# Fitting an antibody to a head-tail adaptor protein

How does a protein cover a surface where arginines and lysines lie beside exposed tryptophan, leucine and proline? Burying the nonpolar groups is favorable, but every charge stripped of water needs a new partner. That is the problem posed by our target, a head-tail adaptor protein from Sphingomonadaceae, and our binder is an antibody Fv.

Target sequence: MSLDAGARDKRITIEARTVSEDGYGGEVETWSPYARPWADVIYGSGKEQREAAQQGGSQTASFEVLSNSKTRAISVINHRIAFDGGIWNITAKQDLGLNEGVRLTAIRAAG

Starting antibody: VH: EVKLVESGGGLVKPGGSLKLSCAASGFEISDSQISWVRQTPEKRLEWVVSIMSLGLTYYLDSVKGRFTVSRDNARNILYLQMTSLRSEDTAMYFCARIRGSGSGYGGGFSVWGAGTSVTVSS VL: DVLMTQTPLSLPVSLGDQASISCRSSQTELDDDWMDFVDWFLQKPGQSPKLLIYKTPYRASGVPDRFSGSGSGTDFTLKISRVEAEDLGVYYCFQDEDPPPTFGGGTKLEIK

In silico complex, binder last:
Amino acid sequence: MSLDAGARDKRITIEARTVSEDGYGGEVETWSPYARPWADVIYGSGKEQREAAQQGGSQTASFEVLSNSKTRAISVINHRIAFDGGIWNITAKQDLGLNEGVRLTAIRAAG
Amino acid sequence: EVKLVESGGGLVKPGGSLKLSCAASGFEISDSQISWVRQTPEKRLEWVVSIMSLGLTYYLDSVKGRFTVSRDNARNILYLQMTSLRSEDTAMYFCARIRGSGSGYGGGFSVWGAGTSVTVSS
Amino acid sequence: DVLMTQTPLSLPVSLGDQASISCRSSQTELDDDWMDFVDWFLQKPGQSPKLLIYKTPYRASGVPDRFSGSGSGTDFTLKISRVEAEDLGVYYCFQDEDPPPTFGGGTKLEIK
């Protein structure tokens, strides 16, 4: 099952987290661009959106991107998505087909 | 009409500083990824820095610590502060939405200014 | 960093000829290290670059259908079916999927 290139019409930025020390025993977290794939963005149902809103969260979406060495290495701990003016926290990653795509399920962070 | 206009280029000596400006009209710079791209005398294009709509910045490794991008959203102006300039920084500097928005819907569309010339020479 | 290698560096043509420009990424040809799409820009003399092709095959608004893009993985091609005078200039391929973004070295399309 191949991911339709025409359906991947939204540009997203995957950011990677790096943690380092500040020289005083503290930790500094930085985010930098990791990959900028084209994605098919699939929003959840109305029920799913209402449940997220009731818990103080915002939109839930899936981001389907081409499978390659970088997108397969995305982790829910160390990566996040910048899209549509907001940060989306990744909650799950799924491989699609035989190395044909990667689905990232994410929740838009409340402001 | 969507437009980008660069200014602030000139001749500086090595080790000098220069601040470039990029005035935008027809769109809000806070809604787009905006980049500085330079074209060397050999006509090679080199990406220098981007500022994302949410404010994340990332730099070409060779300019990190020497160049700083900033924006004044109220005036719709992007700036590039260059310090510790070297001869290899000599180029025409373009301000650009290289290809559409980096976030959200994009592609099929680009906006480049006409460029501002920077020469670093003794 | 991904190096985008264009060939040829210079492409002399007669008006009406077909032209073909190649762009190859430095990502490995081993499994899984390849990019999804490239873009193509045309820079005419004295002008800034203008977007011609995006996401590999798609033409930007106003670009004639004599321009076509193709390729995947590490190898990408721009073709012009019948070169016209307004097509002359320097063509650059561009990737923005594997940071940092990088341009090809350029191919000058010029009259024989």

All structures here are computed rather than measured, so every effect on binding is a prediction too. Numbering runs sequentially along each chain. Antibody residues are marked heavy or light, and unmarked residues belong to the target. Each mutant is made from, and compared with, the best design so far, the incumbent.

## The surface around target R36 and W38

Heavy Q33 hydrogen-bonds to target R36, which heavy G102 only grazes. Gain, loss or no change from heavy Q33L + G102R?

A large predicted loss, with no reliable placement of the antibody. Leucine cannot make that hydrogen bond, and the added arginine brings positive charge toward R36. Either could be responsible.

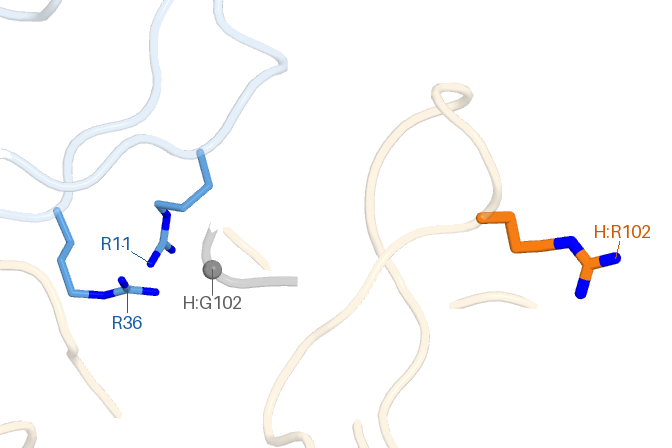
Heavy G102R, overlaid on the incumbent's pose near target R11 and R36, with the old side chain gray, the new one orange and target residues blue. These views use one predicted model apiece and draw its polar contacts as dashes; the text follows the consensus of the predictions, so the two can differ.

Heavy G106 brushes target D9 and W38, while light D33 hydrogen-bonds to S69. Assume heavy G106R + light D33E is introduced. Is binding predicted to drop?

Yes, steeply, and no dependable complex emerges. Arginine may be too bulky for the glycine's place, or the longer glutamate may overshoot S69.

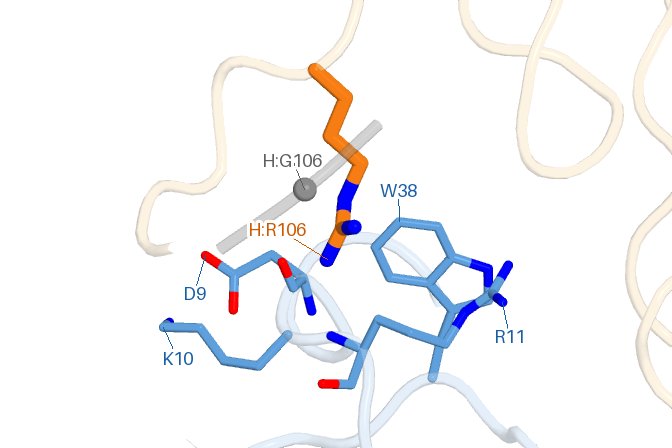
Heavy G106R, overlaid on the incumbent's pose, with target D9, K10, R11 and W38.

Heavy G104 makes a backbone-to-backbone hydrogen bond with target R11, and light F37 rests against W38. With heavy G104H + light F37R, would the antibody hold on more firmly?

No, it is predicted to hold far less firmly, and its position becomes uncertain. Trading an aromatic partner of W38 for a cation on this basic surface is a plausible cause, though the histidine may contribute.

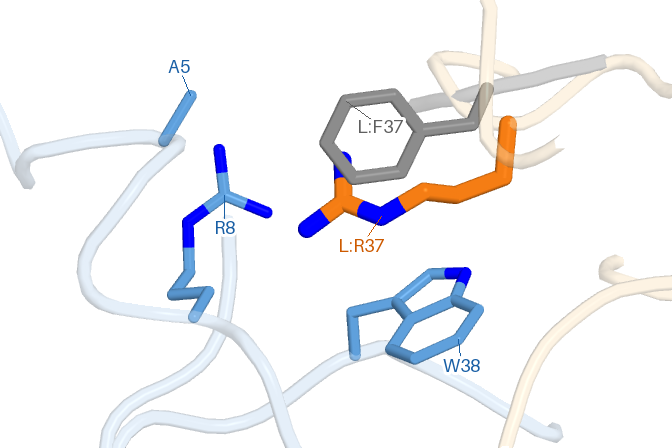
Light F37R, overlaid on the incumbent's pose, with target A5, R8 and W38.

## The light-chain loops

In CDR-L1, light D32 lies against target R72 and forms a salt bridge with it, while light W34 skims L66 and N68. Say we build in light D32G + W34A. Gain, loss or no real change?

A predicted gain, and this mutant becomes the incumbent. The glycine has no lasting target contact, and the alanine skims the same residues as before, so the contacts do not explain the result. Perhaps a more flexible, less bulky loop settles more easily.

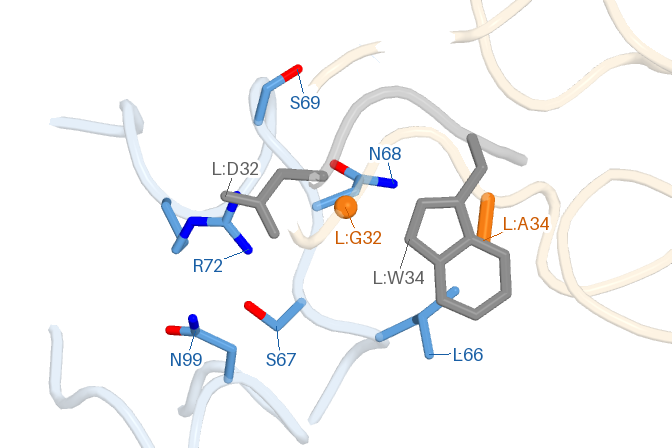
Light D32G + W34A, with target L66, N68, S69 and R72.

Light Y58 just reaches target G6. Light D96, in CDR-L3, engages R11 and R36 through salt bridges and backbone hydrogen bonds. How does binding shift, if at all, with light Y58F + D96E?

It shifts sharply downward in the prediction, leaving no trustworthy pose. Glutamate keeps the charge, so reach may matter between these arginines, although the lost tyrosine hydroxyl cannot be excluded.

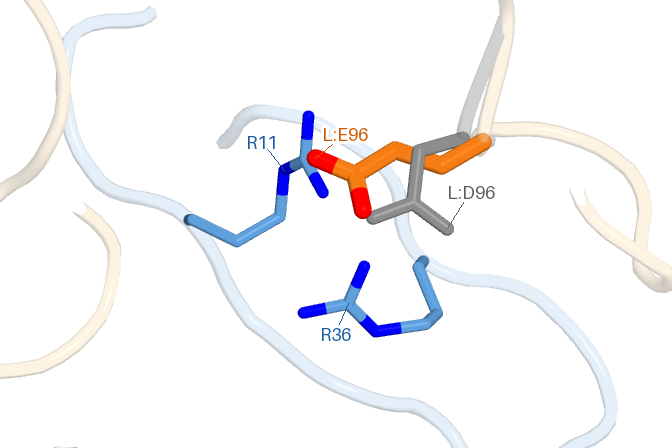
Light D96E, overlaid on the incumbent's pose, with target R11 and R36.

Light K55 hydrogen-bonds to the backbone of target R8 and leans on W38, while light P99 sits against P33, Y34 and A35. What does light K55P + P99I do to affinity?

Predicted affinity falls greatly, and the model finds no convincing arrangement. Proline can supply neither lysine's hydrogen bond nor its reach, and isoleucine may reshape CDR-L3 by removing a rigid ring.

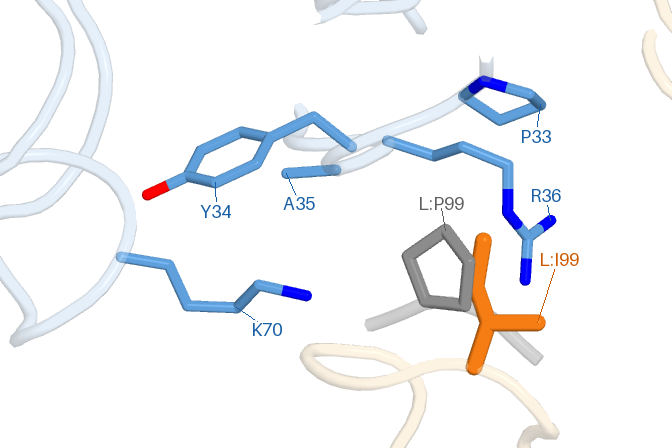
Light P99I, with target P33, Y34, A35, R36 and K70.

## The patches at target P33 and W38

In CDR-H2, heavy L56 lies against target E15, S32 and P33, and heavy Y58 also meets P33. Gain, loss or no change from heavy L56R + Y58F?

A large computed loss, without a settled pose. One might expect arginine to pair with E15, but target R80 is also nearby and could repel it. The missing hydroxyl may matter too.

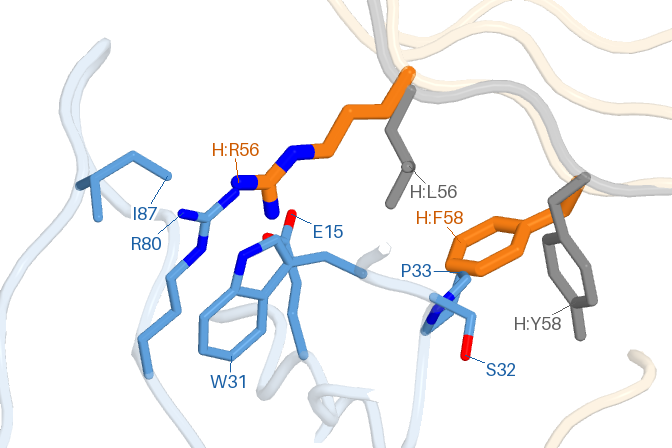
Heavy L56R + Y58F, overlaid on the incumbent's pose, with target E15, S32, P33 and R80.

Heavy L56 still covers that patch, and light F37 contacts target A5 and W38. Suppose we introduce heavy L56P + light F37Y. Is binding predicted to drop?

Yes, by a wide margin, and the new contacts cannot be read with confidence. Proline may distort CDR-H2, or the added hydroxyl may be buried without a partner.

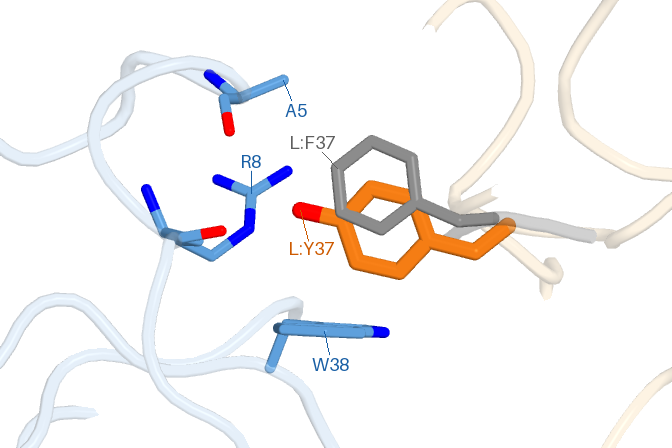
Light F37Y, overlaid on the incumbent's pose, with target A5, R8 and W38.

Light G32 has no stable target contact, whereas light E97 pairs backbone to backbone with R36 and lies against W38. Would light G32S + E97Q give a firmer hold?

No, the predicted hold is much weaker, with no clear docking. Glutamine could in principle keep both contacts, so they offer little explanation. Lost negative charge or lost glycine flexibility may be the cost.

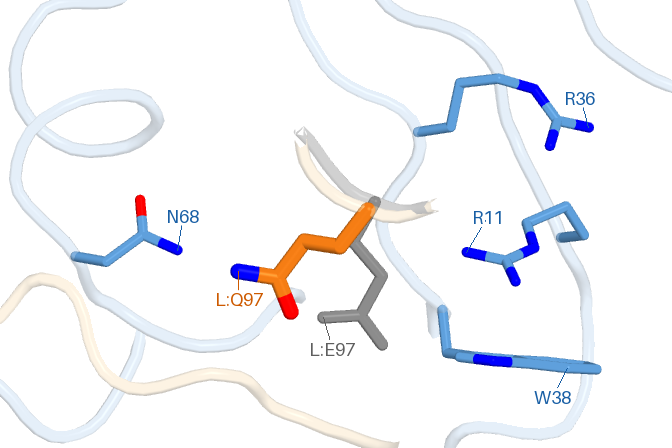
Light E97Q, with target R11, R36, W38 and N68.

## Target R8 and the stretch from L66 to K70

Light E29 rests on target S69, and light K55 spans the R8 backbone and W38. Say we make light E29D + K55L. Gain, loss or no real change?

A severe predicted loss, and the complex is poorly defined. Leucine, like proline earlier, has no side-chain donor for the R8 backbone. That suggests the lysine matters, but both mutants carry another substitution.

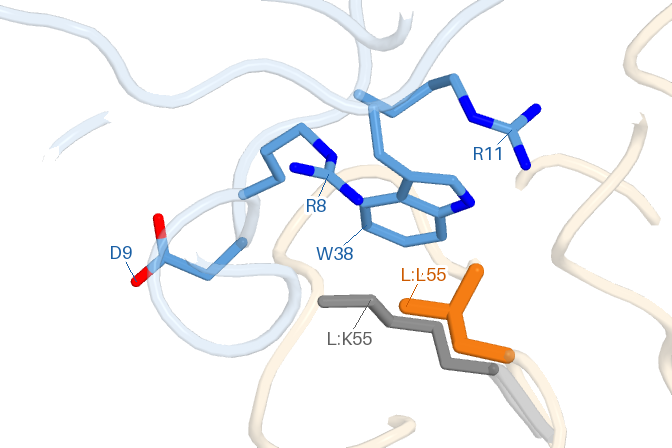
Light K55L, overlaid on the incumbent's pose, with target R8, D9, R11 and W38.

In the incumbent, heavy G104 only brushes target D9, K10, R11 and F83. Light D36 forms a salt bridge with R8 and touches L66. How does binding shift, if at all, with heavy G104I + light D36H?

Predicted binding hardly shifts, so the incumbent stays. The isoleucine finds no steady partner. The histidine gives up the salt bridge but lies against L66 and N68 and hydrogen-bonds to the S67 backbone. Elsewhere, light F37 gains contact with L66, light K55 bonds to the A5 backbone, and light D96 loses its backbone hydrogen bond to R36. These changes may roughly cancel.

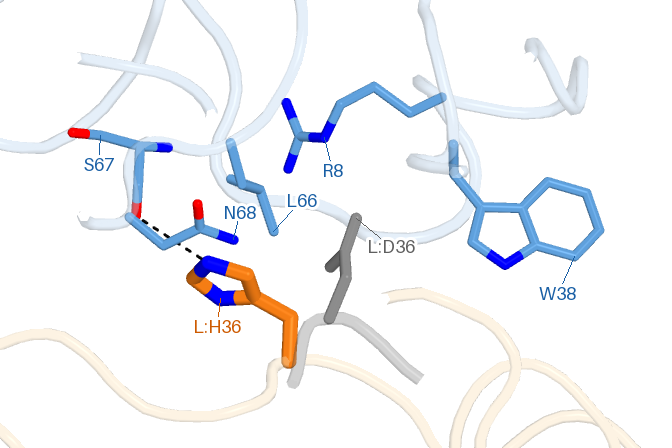
Light D36H, with target R8, W38, L66, S67 and N68.

Light L30 makes no persistent contact, while light D98 forms a salt bridge with target K70. What is the effect of light L30F + D98G on affinity?

Computed affinity decreases greatly, and no pose is credible. Glycine removes the partner of K70 and may loosen CDR-L3, while phenylalanine could disturb CDR-L1 from within.

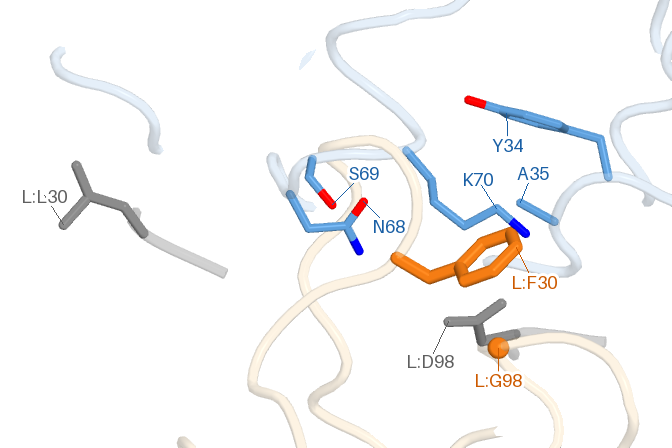
Light L30F + D98G, overlaid on the incumbent's pose, with target Y34, A35, N68, S69 and K70.

## The contacts at target L66 and P33

Light D36 pairs with target R8 and touches L66, and light P99 covers P33 through A35. Gain, loss or no change from light D36F + P99L?

A predicted loss. The phenylalanine merely grazes L3 and L66, while the leucine keeps proline's contacts and adds R36. The surroundings adjust much as they do with light D36H, and light K55 also leans on A5. Unlike histidine, phenylalanine offers no hydrogen bond in exchange for the salt bridge, which may explain the difference, as may the loss of proline's rigidity.

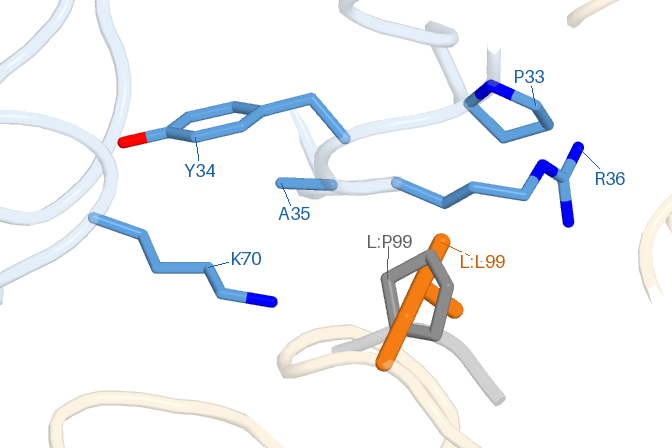
Light P99L, with target P33, Y34, A35 and R36.

Heavy L56 contacts target E15, S32 and P33, and light A34 scarcely reaches L66 and N68. Assume heavy L56I + light A34R goes in. Is binding predicted to drop?

No, it is predicted to rise, and this mutant becomes the incumbent. The arginine lies along L66 and hydrogen-bonds to the backbones of S67 and N99, while its own backbone bonds to N68. The isoleucine only skims E15, W31, P33 and R80, and light D96 loses its backbone bond to R36. The new contacts suggest that arginine suits this spot because backbone carbonyls can accept its hydrogen bonds, but neither substitution is tested alone.

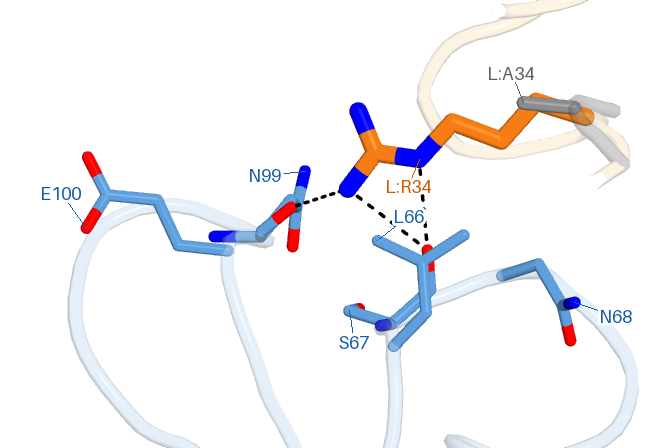
Light A34R, with target L66, S67, N68, N99 and E100.

Light D96 still bridges target R11 and R36, and light P99 still covers P33 through A35. Would light D96P + P99Y hold the target more firmly?

No, far less firmly by prediction, with no reliable complex to inspect. Proline removes the charge shared by those arginines, and tyrosine may crowd a spot that suits a compact ring.

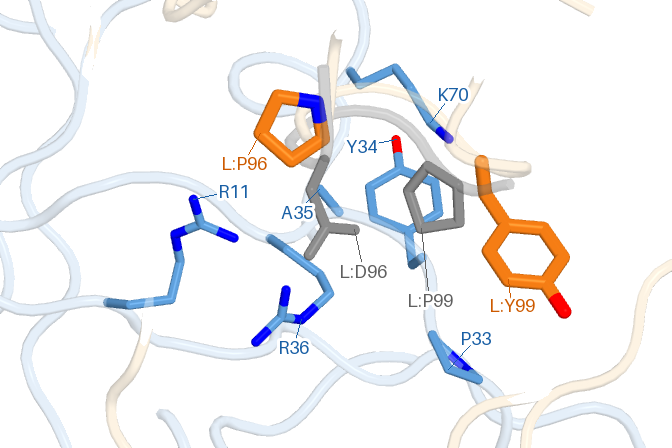
Light D96P + P99Y, overlaid on the incumbent's pose, with target R11, P33, Y34, A35 and R36.

## The whole interface

The best design carries heavy L56I + light D32G + light W34R, the last reached by way of alanine. It is predicted to bind far better than the start, and confidence in its modelled interface is moderate.

Final antibody: VH: EVKLVESGGGLVKPGGSLKLSCAASGFEISDSQISWVRQTPEKRLEWVVSIMSLGITYYLDSVKGRFTVSRDNARNILYLQMTSLRSEDTAMYFCARIRGSGSGYGGGFSVWGAGTSVTVSS VL: DVLMTQTPLSLPVSLGDQASISCRSSQTELDGDRMDFVDWFLQKPGQSPKLLIYKTPYRASGVPDRFSGSGSGTDFTLKISRVEAEDLGVYYCFQDEDPPPTFGGGTKLEIK

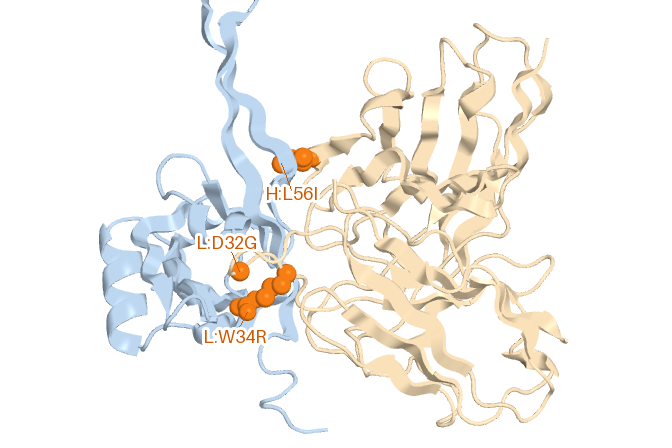
The final complex, with the target pale blue, the antibody pale orange and side chains that differ from the start as orange spheres.

So what does this target want? The predictions favor acids facing its basic residues: light D96 at R11 and R36, and light D98 at K70. Light D36 pairs with R8, though a hydrogen-bonding histidine is tolerated there in one mutant. Around W38, they favor keeping the phenyl ring of light F37 and the long side chains of light K55 and E97. Near P33, they favor a compact proline at light 99 and a branched aliphatic residue at heavy 56, beside heavy Y58. In CDR-L1, they favor glycine at light 32, whose backbone now bonds to S69, and arginine at light 34, reaching for target backbone.

The predictions discourage arginine at heavy 56, 102 or 106 or at light 37, new prolines at contact positions, and lengthening or neutralizing the CDR-L3 acids. Because every mutant pairs its substitutions, each of these preferences remains an inference.